Side-chain swaps in a minibinder against DNA polymerase III subunit chi

The target is the chi subunit of DNA polymerase III from a gammaproteobacterium. The site combines one face of a helix with neighboring strands, and the binder is a 66-residue helical miniprotein. All structures and binding outcomes here are computed, and none comes from an experiment.

Target sequence: MIFYYLISKLKKIAFFYILNDINQYRNNICQVIKQYYKKEYKIVVVANSDDLIEEIDNELWKFEQISFIPHTTYKKLDSTAPIIICKKNQIPENLVNSEFEILINLSDDFPKDYERYKIIIEFVLPDENMKKKSRDHYIMYKKNNFETIHEKILANG

Starting binder: DSADVVRFLAILYSDAEAEEGAKSLYEDFLEMPEEDQKELIKVTREAYEKNPDVKFYKAFLEELEQ

Modelled complex:
């Protein structure tokens, strides 16, 4: 038991959050960000589009009215921010250092820089095409010796 | 927990692709330690009993019977 816990702590993790309701996507992204921020992790969030980045930014501002969560986007880079939100090809390499142990992958692509992170977070969306992409990413994480973990997120729970 | 993987894969592989996914899991199963193999069999049977309409569980149990 203890030996397996030690190996598990050294192994990189691919964490899949399973969503049944696409309408909960933004809120659950922000809750996952908050969860890891409270554990004092630094986080990179990679998204497909400026629209999604803006939605997450707006949702995080709502959280900041209630609980302060410092973050930056590629448009207003702050070298001290523990949360960086950007598009795939806009990762600010001069700001993302070894302290950024968490990637939240909201893009369609398997992350080419997967080796940088200890934990990579994926969201499994209910659309069949999105499930197919999650399946491809799962296979790639397994091939690259990640421990895969999943959790179902219920619409109201 | 490696045994919980069968429920995860049942979500990822639609009914149309259940046989493909079950064969892939069976290849992994053959390389698992015996203790993990026994647990995966147990969890799969439990999942099937609860949700017999999920084709992935039936497809994987059929692989195990070979």
């Amino acid at each position: 038991m203890i030996f397996y816990y030690l190996i598990s702590k050294l192994k990189k993790i691919a964490f899949f959050y399973i969503l049944n309701d696409i309408n909960q996507y933004r809120n659950n992204i922000c809750q996952v960000i908050k969860q890891y921020y409270k554990k004092e992790y630094k986080i990179v969030v990679v998204a497909n589009s400026d629209d999604l980045i803006e939605e997450i930014d707006n949702e995080l501002w709502k959280f900041e009215q209630i609980s302060f969560i410092p973050h930056t986007t590629y448009k207003k880079l702050d070298s001290t921010a523990p949360i960086i939100i950007c598009k795939k090809n806009q990762i600010p390499e001069n700001l993302v250092n070894s302290e950024f142990e968490i990637l939240i992958n909201l893009s369609d692509d398997f992350p080419k820089d997967y080796e940088r992170y200890k934990i990579i977070i994926e969201f499994v969306l209910p659309d069949e095409n999105m499930k197919k992409k999650s399946r491809d990413h799962y296979i790639m994480y397994k091939k690259n010796n990640f421990e895969t973990i999943h959790e179902k997120i219920l619409a109201n729970g | 927990d490696s045994a919980d993987v069968v429920r995860f894969l049942a979500i990822l592989y639609s009914d149309a692709e259940a046989e493909e996914g079950a064969k892939s899991l069976y290849e992994d199963f053959l390389e698992m330690p015996e203790e993990d193999q026994k647990e995966l069999i147990k969890v799969t049977r439990e999942a099937y009993e609860k949700n017999p309409d999920v084709k992935f569980y039936k497809a994987f149990l059929e692989e195990l019977e070979q």

Initially, the binder works mostly through its first helix. F8 lies against target F16, I18, Y138 and H150, L9 against target Y138, and I11 against target I18. L12 touches target V124, S134, R135 and Y138, while D4 hydrogen bonds to target H150. In the following loop, Y13 and E17 meet target R135, and D28 on helix 2 pairs with target K142. Each trial is compared with the parent sequence, meaning the best design so far.

Trial 1 is E17V, and predicted affinity increases. This loop position gives up its salt bridge to target R135 and rests against target E128 instead. Binder S14 gains a hydrogen bond to E128 and I11 a backbone hydrogen bond to target K131, while D4 loses its bond to target H150. Removing a negative charge near E128 may help the loop settle. The swap is kept.

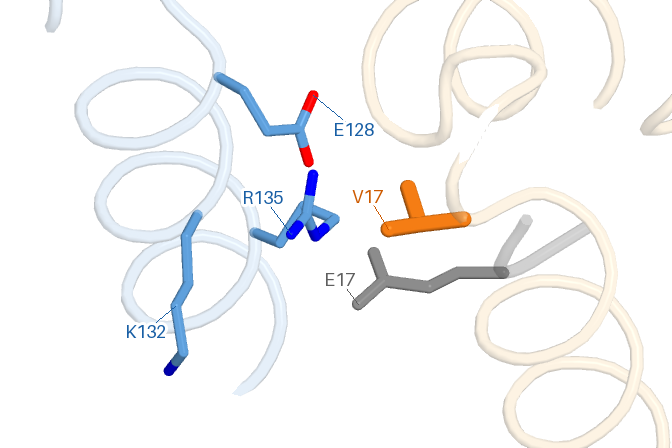
E17V beside target E128, K132 and R135, with the old side chain gray, the new one orange and target residues blue. Only one of the repeated predictions is pictured each time, with dashes for its possible hydrogen bonds; the text counts only contacts that most of the models share.

Trial 2 makes I11Y/Y13W, and the modelled interface improves. Y11 retains the isoleucine's contacts and also packs against target V124 and K131. W13 extends from target R135 to Y138 and I139, although binder L12 stops packing against R135. The larger aromatics probably cover more nonpolar surface, but this trial alone cannot divide the credit. Both join the parent sequence.

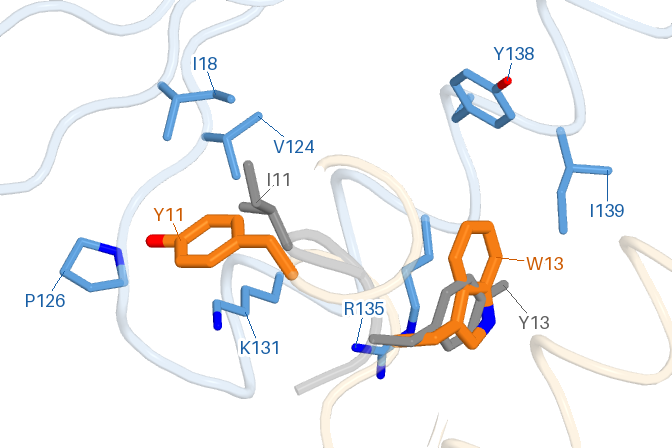
I11Y/Y13W with target I18, V124, K131, R135, Y138 and I139.

With D4S/Q66K in trial 3, computed binding goes up. On helix 1, D4 only grazes target H150, whereas serine hydrogen bonds to it, with a backbone bond as well. Position 66, at the binder's end, has no lasting target contact as either residue. Serine is the likelier contributor, though both swaps also make the binder less negative. Both are carried forward.

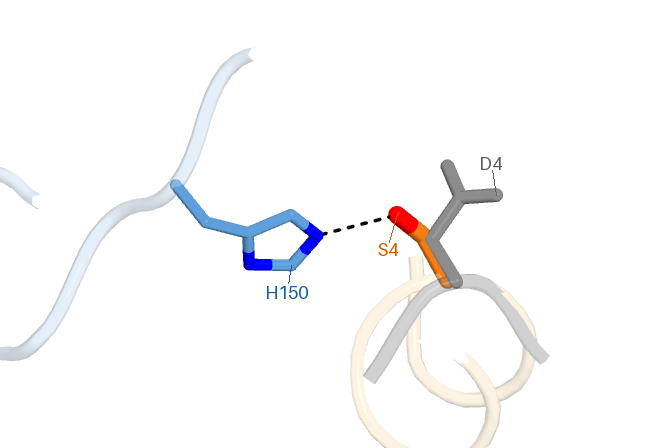
D4S next to target H150.

Trial 4 applies Y11I, and predicted affinity decreases sharply. Isoleucine still touches target I18 and keeps the backbone bond to K131, but the packing against V124 and K131 is gone. This helix 1 position seems to benefit from a ring long enough to span the target's strands and helix. Y11 stays.

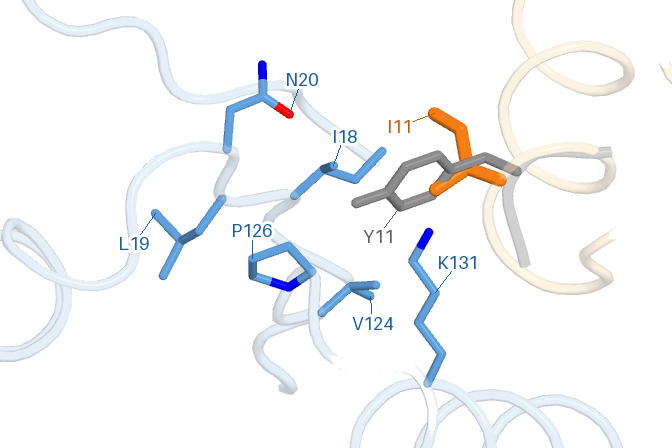
Y11I among target I18, V124, P126 and K131.

Trial 5, S24V/D28E, is favored by the calculation. On helix 2 of the parent sequence, S24 hardly reaches target I139, and D28 now only brushes target K142. Valine packs against target Y138 and I139. Glutamate, one methylene longer than aspartate, lies along Y138 and K142, hydrogen bonding to the first and forming a salt bridge with the second. Binder L12 loses contact with Y138, apparently an affordable price for engaging helix 2. Both swaps are adopted.

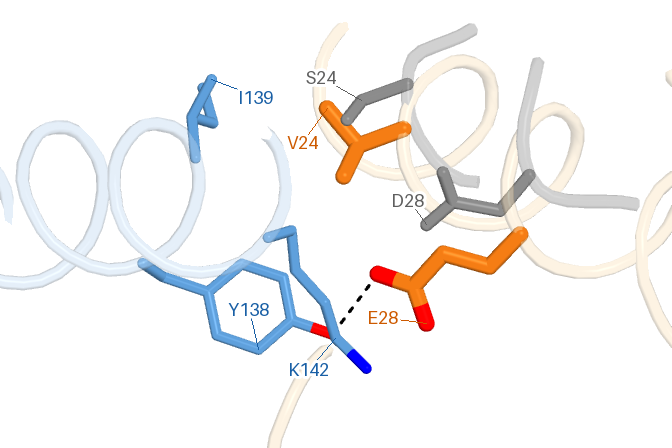
S24V/D28E facing target Y138, I139 and K142.

Trial 6 introduces F8L/E28I, and the modelled interface deteriorates badly. The variant has no reliable bound pose, so only the old contacts can guide an explanation. Leucine lacks the flat ring that sits among target F16, I18, Y138 and H150, and isoleucine cannot make E28's polar bonds to target Y138 and K142. Either loss could matter, and neither swap is kept.

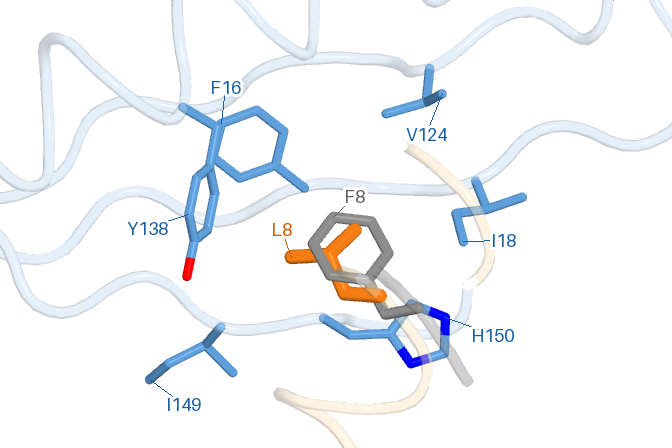
F8L with target F16, I18, Y138 and H150.

For L9I/Y11P in trial 7, computed binding goes far down. The binder cannot be placed with confidence. Proline removes the ring that covers target I18, V124 and K131 and, lacking a backbone NH, probably disturbs helix 1. Isoleucine also changes the shape presented to target Y138, and its share of the loss is unknown. The parent sequence stands.

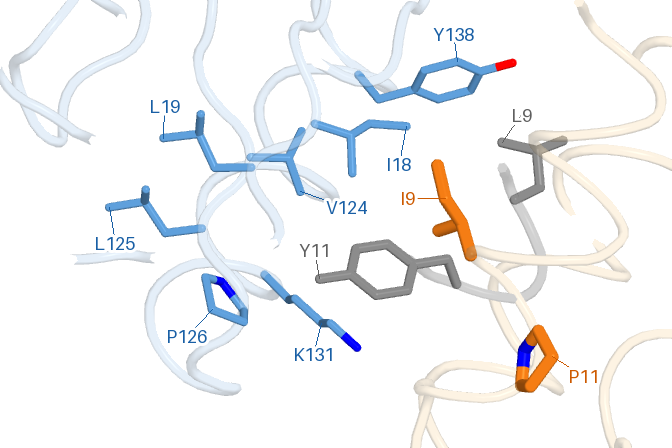
L9I/Y11P laid onto the earlier design's pose, near target I18, V124, K131 and Y138.

Trial 8 is E28Q, and predicted affinity is essentially unchanged. Glutamine keeps the hydrogen bond to target Y138 and the packing along Y138 and K142. The salt bridge goes, as does a contact that binder V17 by now makes with target R135. Reach and hydrogen bonding therefore seem more important here than charge. With no clear gain, E28 remains.

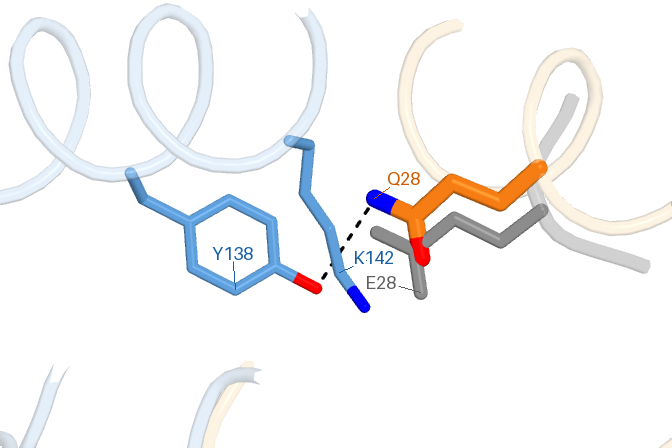
E28Q beside target Y138 and K142.

The trial 9 variant, Y11A/D36E, is expected to be a weaker binder. Alanine preserves the backbone bond to target K131 but none of the tyrosine's packing against I18, V124 and K131. Position 36, on helix 3, has no steady contact with the target before or after, so the missing ring is the more plausible cause. The pair is dropped.

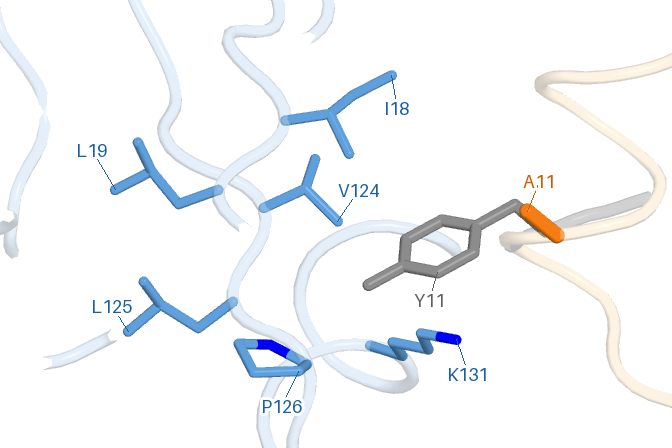
Y11A with target I18, V124 and K131.

Trial 10 combines F8R/D36F and is strongly disfavored by the calculation. No dependable complex emerges. Arginine would bring a charge into the largely nonpolar patch around target F16, I18 and Y138, where shedding its water should be costly. A phenylalanine at position 36, which lies outside the parent sequence's interface, might have its own effect on the binder. Neither is retained.

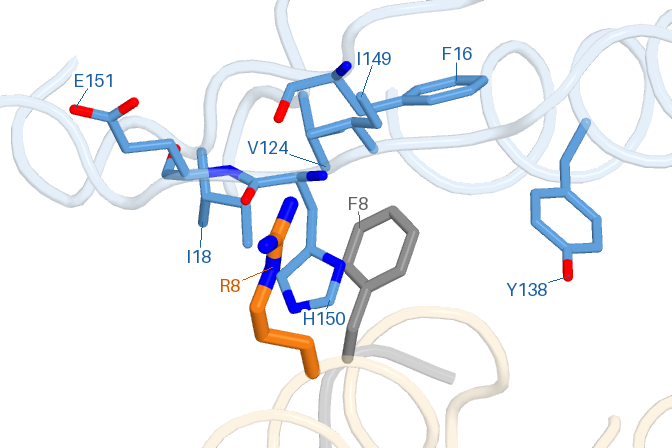
F8R superimposed on the earlier design's pose, with target F16, I18, Y138 and H150.

In trial 11, V5A leaves computed binding about level. Valine on helix 1 leans against target H150, and alanine scarcely reaches it. That contact appears to contribute little, or alanine's preference for helices makes up for it. The parent sequence keeps V5.

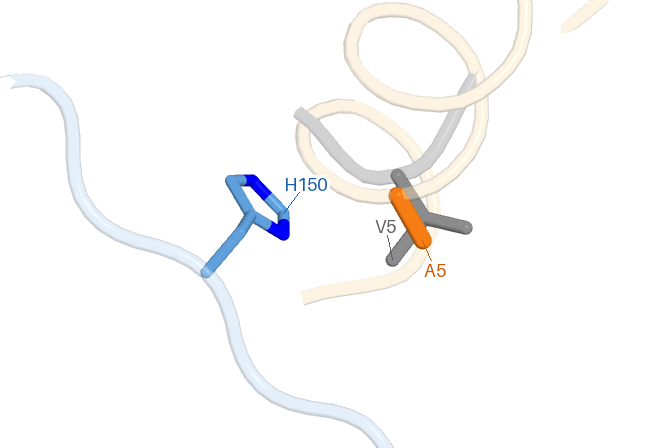
V5A next to target H150.

Trial 12 makes S4Q/S14H, and predicted affinity decreases. Q4 holds the backbone bond to target H150 but loses the serine's other hydrogen bonding to it. In the loop, H14 bonds to target E128 just as serine does, while binder Y11 loses its backbone bond to target K131. Small side chains may allow a closer approach, though the two effects cannot be separated. Both serines stay.

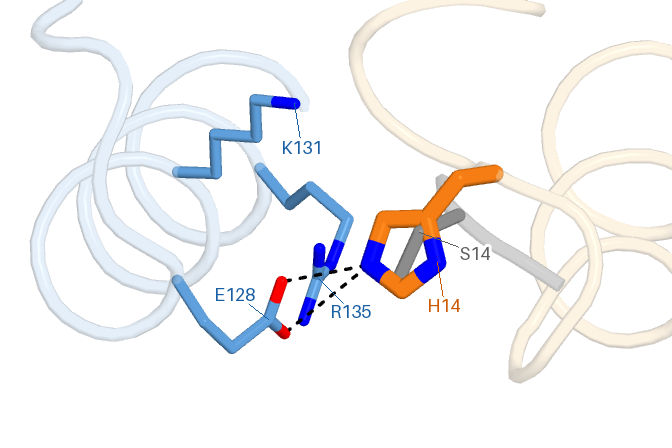
S14H near target E128, K131 and R135.

Under Y11I/E28Q in trial 13, the modelled interface deteriorates severely. I11 again fails to pack against target V124 and K131, and Q28 lacks the salt bridge to target K142. Binder L12 regains target Y138, while V17 leaves target R135. Since E28Q alone is about neutral and Y11I alone is very costly, position 11 probably accounts for the result. The variant is set aside.

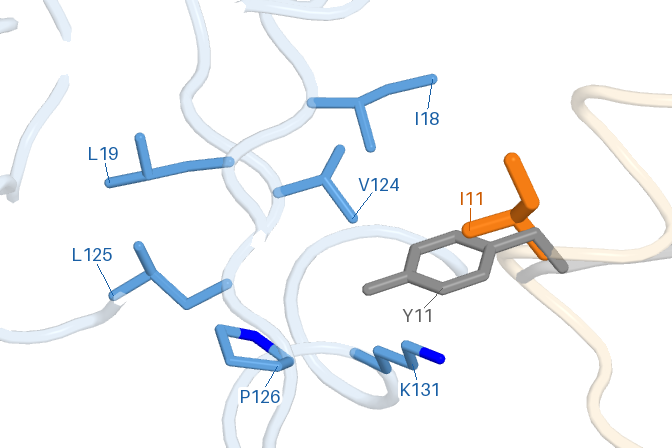
Y11I with target I18, V124, L125 and K131.

Trial 14 is L12E, and computed binding goes down steeply. In the parent sequence, this helix 1 leucine rests on target V124 and makes a backbone hydrogen bond to R135. With glutamate, there is no trustworthy pose. Nearby target K131 and R135 might seem to invite an acid, but the position more likely needs hydrocarbon against V124. L12 is retained.

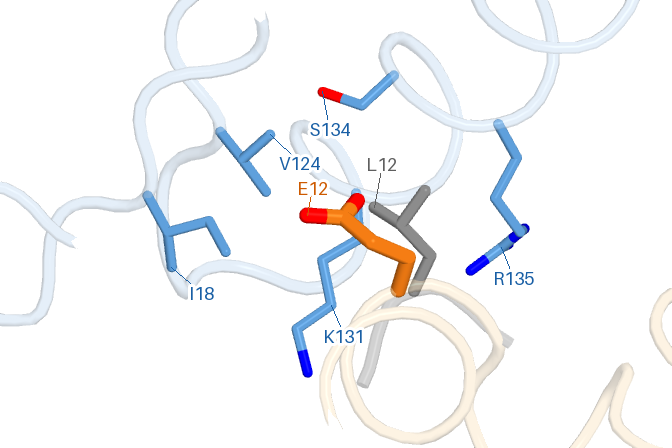
L12E placed on the earlier design's pose, among target V124, K131, S134 and R135.

L9Q, in trial 15, is expected to give a much weaker binder. The leucine's packing against target Y138 becomes a hydrogen bond. Binder W13 also loses contact with that ring, although L12 gains it. The new bond apparently cannot repay the loss of nonpolar packing on this side of Y138, so the parent sequence keeps L9.

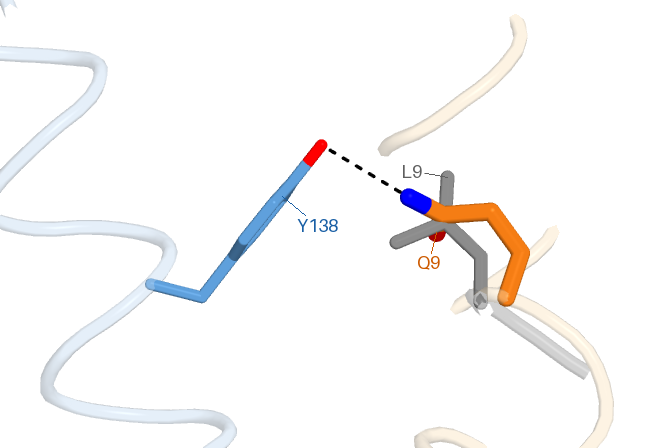
L9Q beside target Y138.

Trial 16 applies W13Y, and predicted affinity decreases. From the loop, tyrosine still reaches target R135 but no longer Y138 or I139, and binder V17 slips off R135. This single swap supports a contribution from tryptophan itself, probably because its fused rings cover more of the target helix. W13 stays.

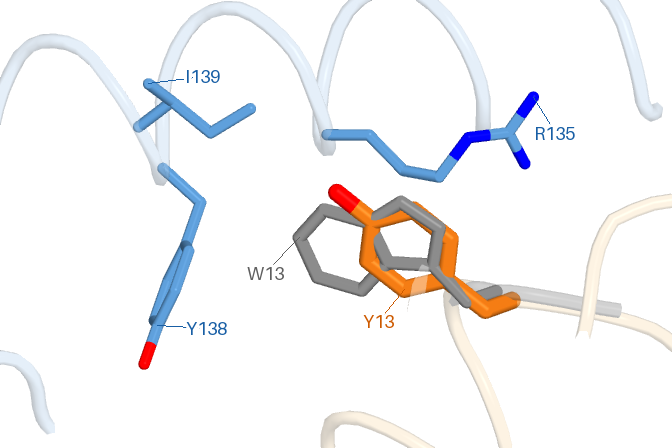
W13Y against target R135, Y138 and I139.

Trial 17, W13Y/E28D, is heavily disfavored by the calculation. Y13 again touches only target R135. D28 keeps the salt bridge to target K142 but loses the hydrogen bond to Y138 and the packing along both, while binder L12 picks up Y138. The loss exceeds that from W13Y alone, suggesting that shortening position 28 is costly even with its charge intact. Neither swap is adopted.

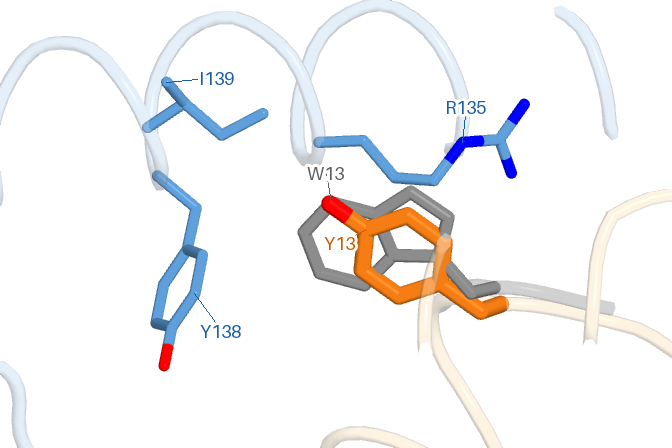
W13Y, from the W13Y/E28D variant, with target R135, Y138 and I139.

With V24K/E28Q in trial 18, computed binding goes down by a wide margin. K24 touches target I139 but not Y138, and Q28 keeps only its packing against target K142, so both helix 2 positions let go of Y138. Elsewhere, binder F8 gains target V124 and V17 loses target R135. E28Q is tolerated alone, which points to the lysine or the combination. A positive charge may sit poorly on a helix face bearing R135 and K142. The parent sequence is unchanged.

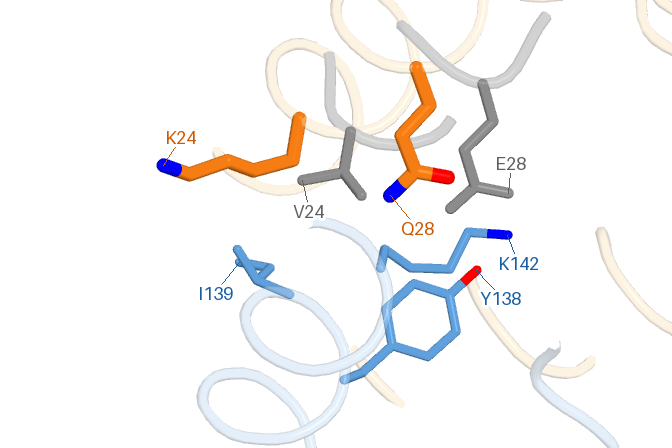
V24K/E28Q facing target Y138, I139 and K142.

Trial 19 makes F8Q/W13Y, and predicted affinity decreases greatly. No bound arrangement can be assigned with confidence. Glutamine replaces the ring that meets target F16, I18, Y138 and H150, and tyrosine offers the target helix less surface than tryptophan. W13Y alone is milder and still gives a pose, so F8Q probably adds substantial damage. The pair is discarded.

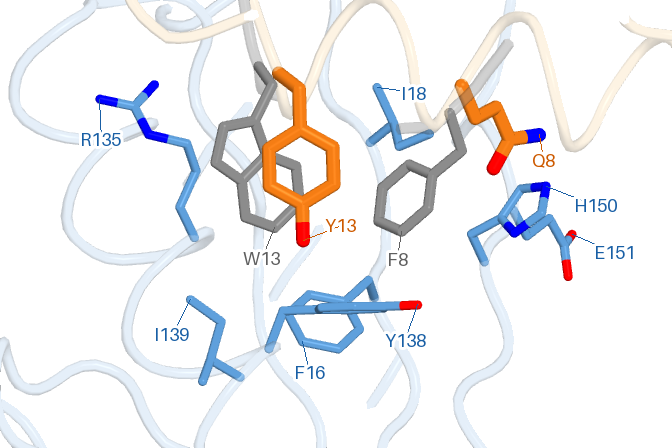
F8Q/W13Y overlaid on the earlier design's pose, with target F16, I18, R135, Y138, I139 and H150.

The best design overall comes from trial 5 and carries D4S/I11Y/Y13W/E17V/S24V/D28E/Q66K. It is expected to be a much stronger binder than the starting design, and its interface is modelled with confidence.

Final binder: DSASVVRFLAYLWSDAVAEEGAKVLYEEFLEMPEEDQKELIKVTREAYEKNPDVKFYKAFLEELEK

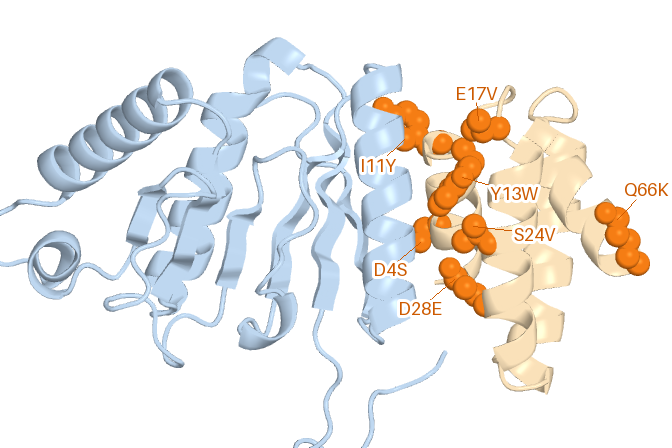
The whole final complex, with the target pale blue, the binder pale orange and side chains that differ from the start as orange spheres.

Against this target, the predictions favor an aromatic and aliphatic face on binder helix 1 and the following loop. F8 sits among target F16, I18, Y138 and H150, Y11 spans target I18, V124 and K131, and W13 covers target R135, Y138 and I139. Leucines at 9 and 12 pack against target Y138 and V124, respectively. Single swaps support the choices at 9, 11, 12 and 13, whereas the case for F8 rests on paired swaps, all of which lose a reliable pose.

On helix 2, the calculation favors a compact nonpolar residue at 24 together with a side chain at 28 long enough to hydrogen bond to target Y138, either glutamate or glutamine. Around the edges, it prefers valine to glutamate at 17, accepts alanine at 5 and, on paired evidence only, leans toward serines at 4 and 14.

The predictions argue against polar or charged replacements at binder positions 8, 9, 12 and 24, smaller side chains at 11 and 13, aspartate at 28 and, probably, proline within helix 1. At this site they generally favor keeping close nonpolar packing over trading it for a hydrogen bond or a possible salt bridge.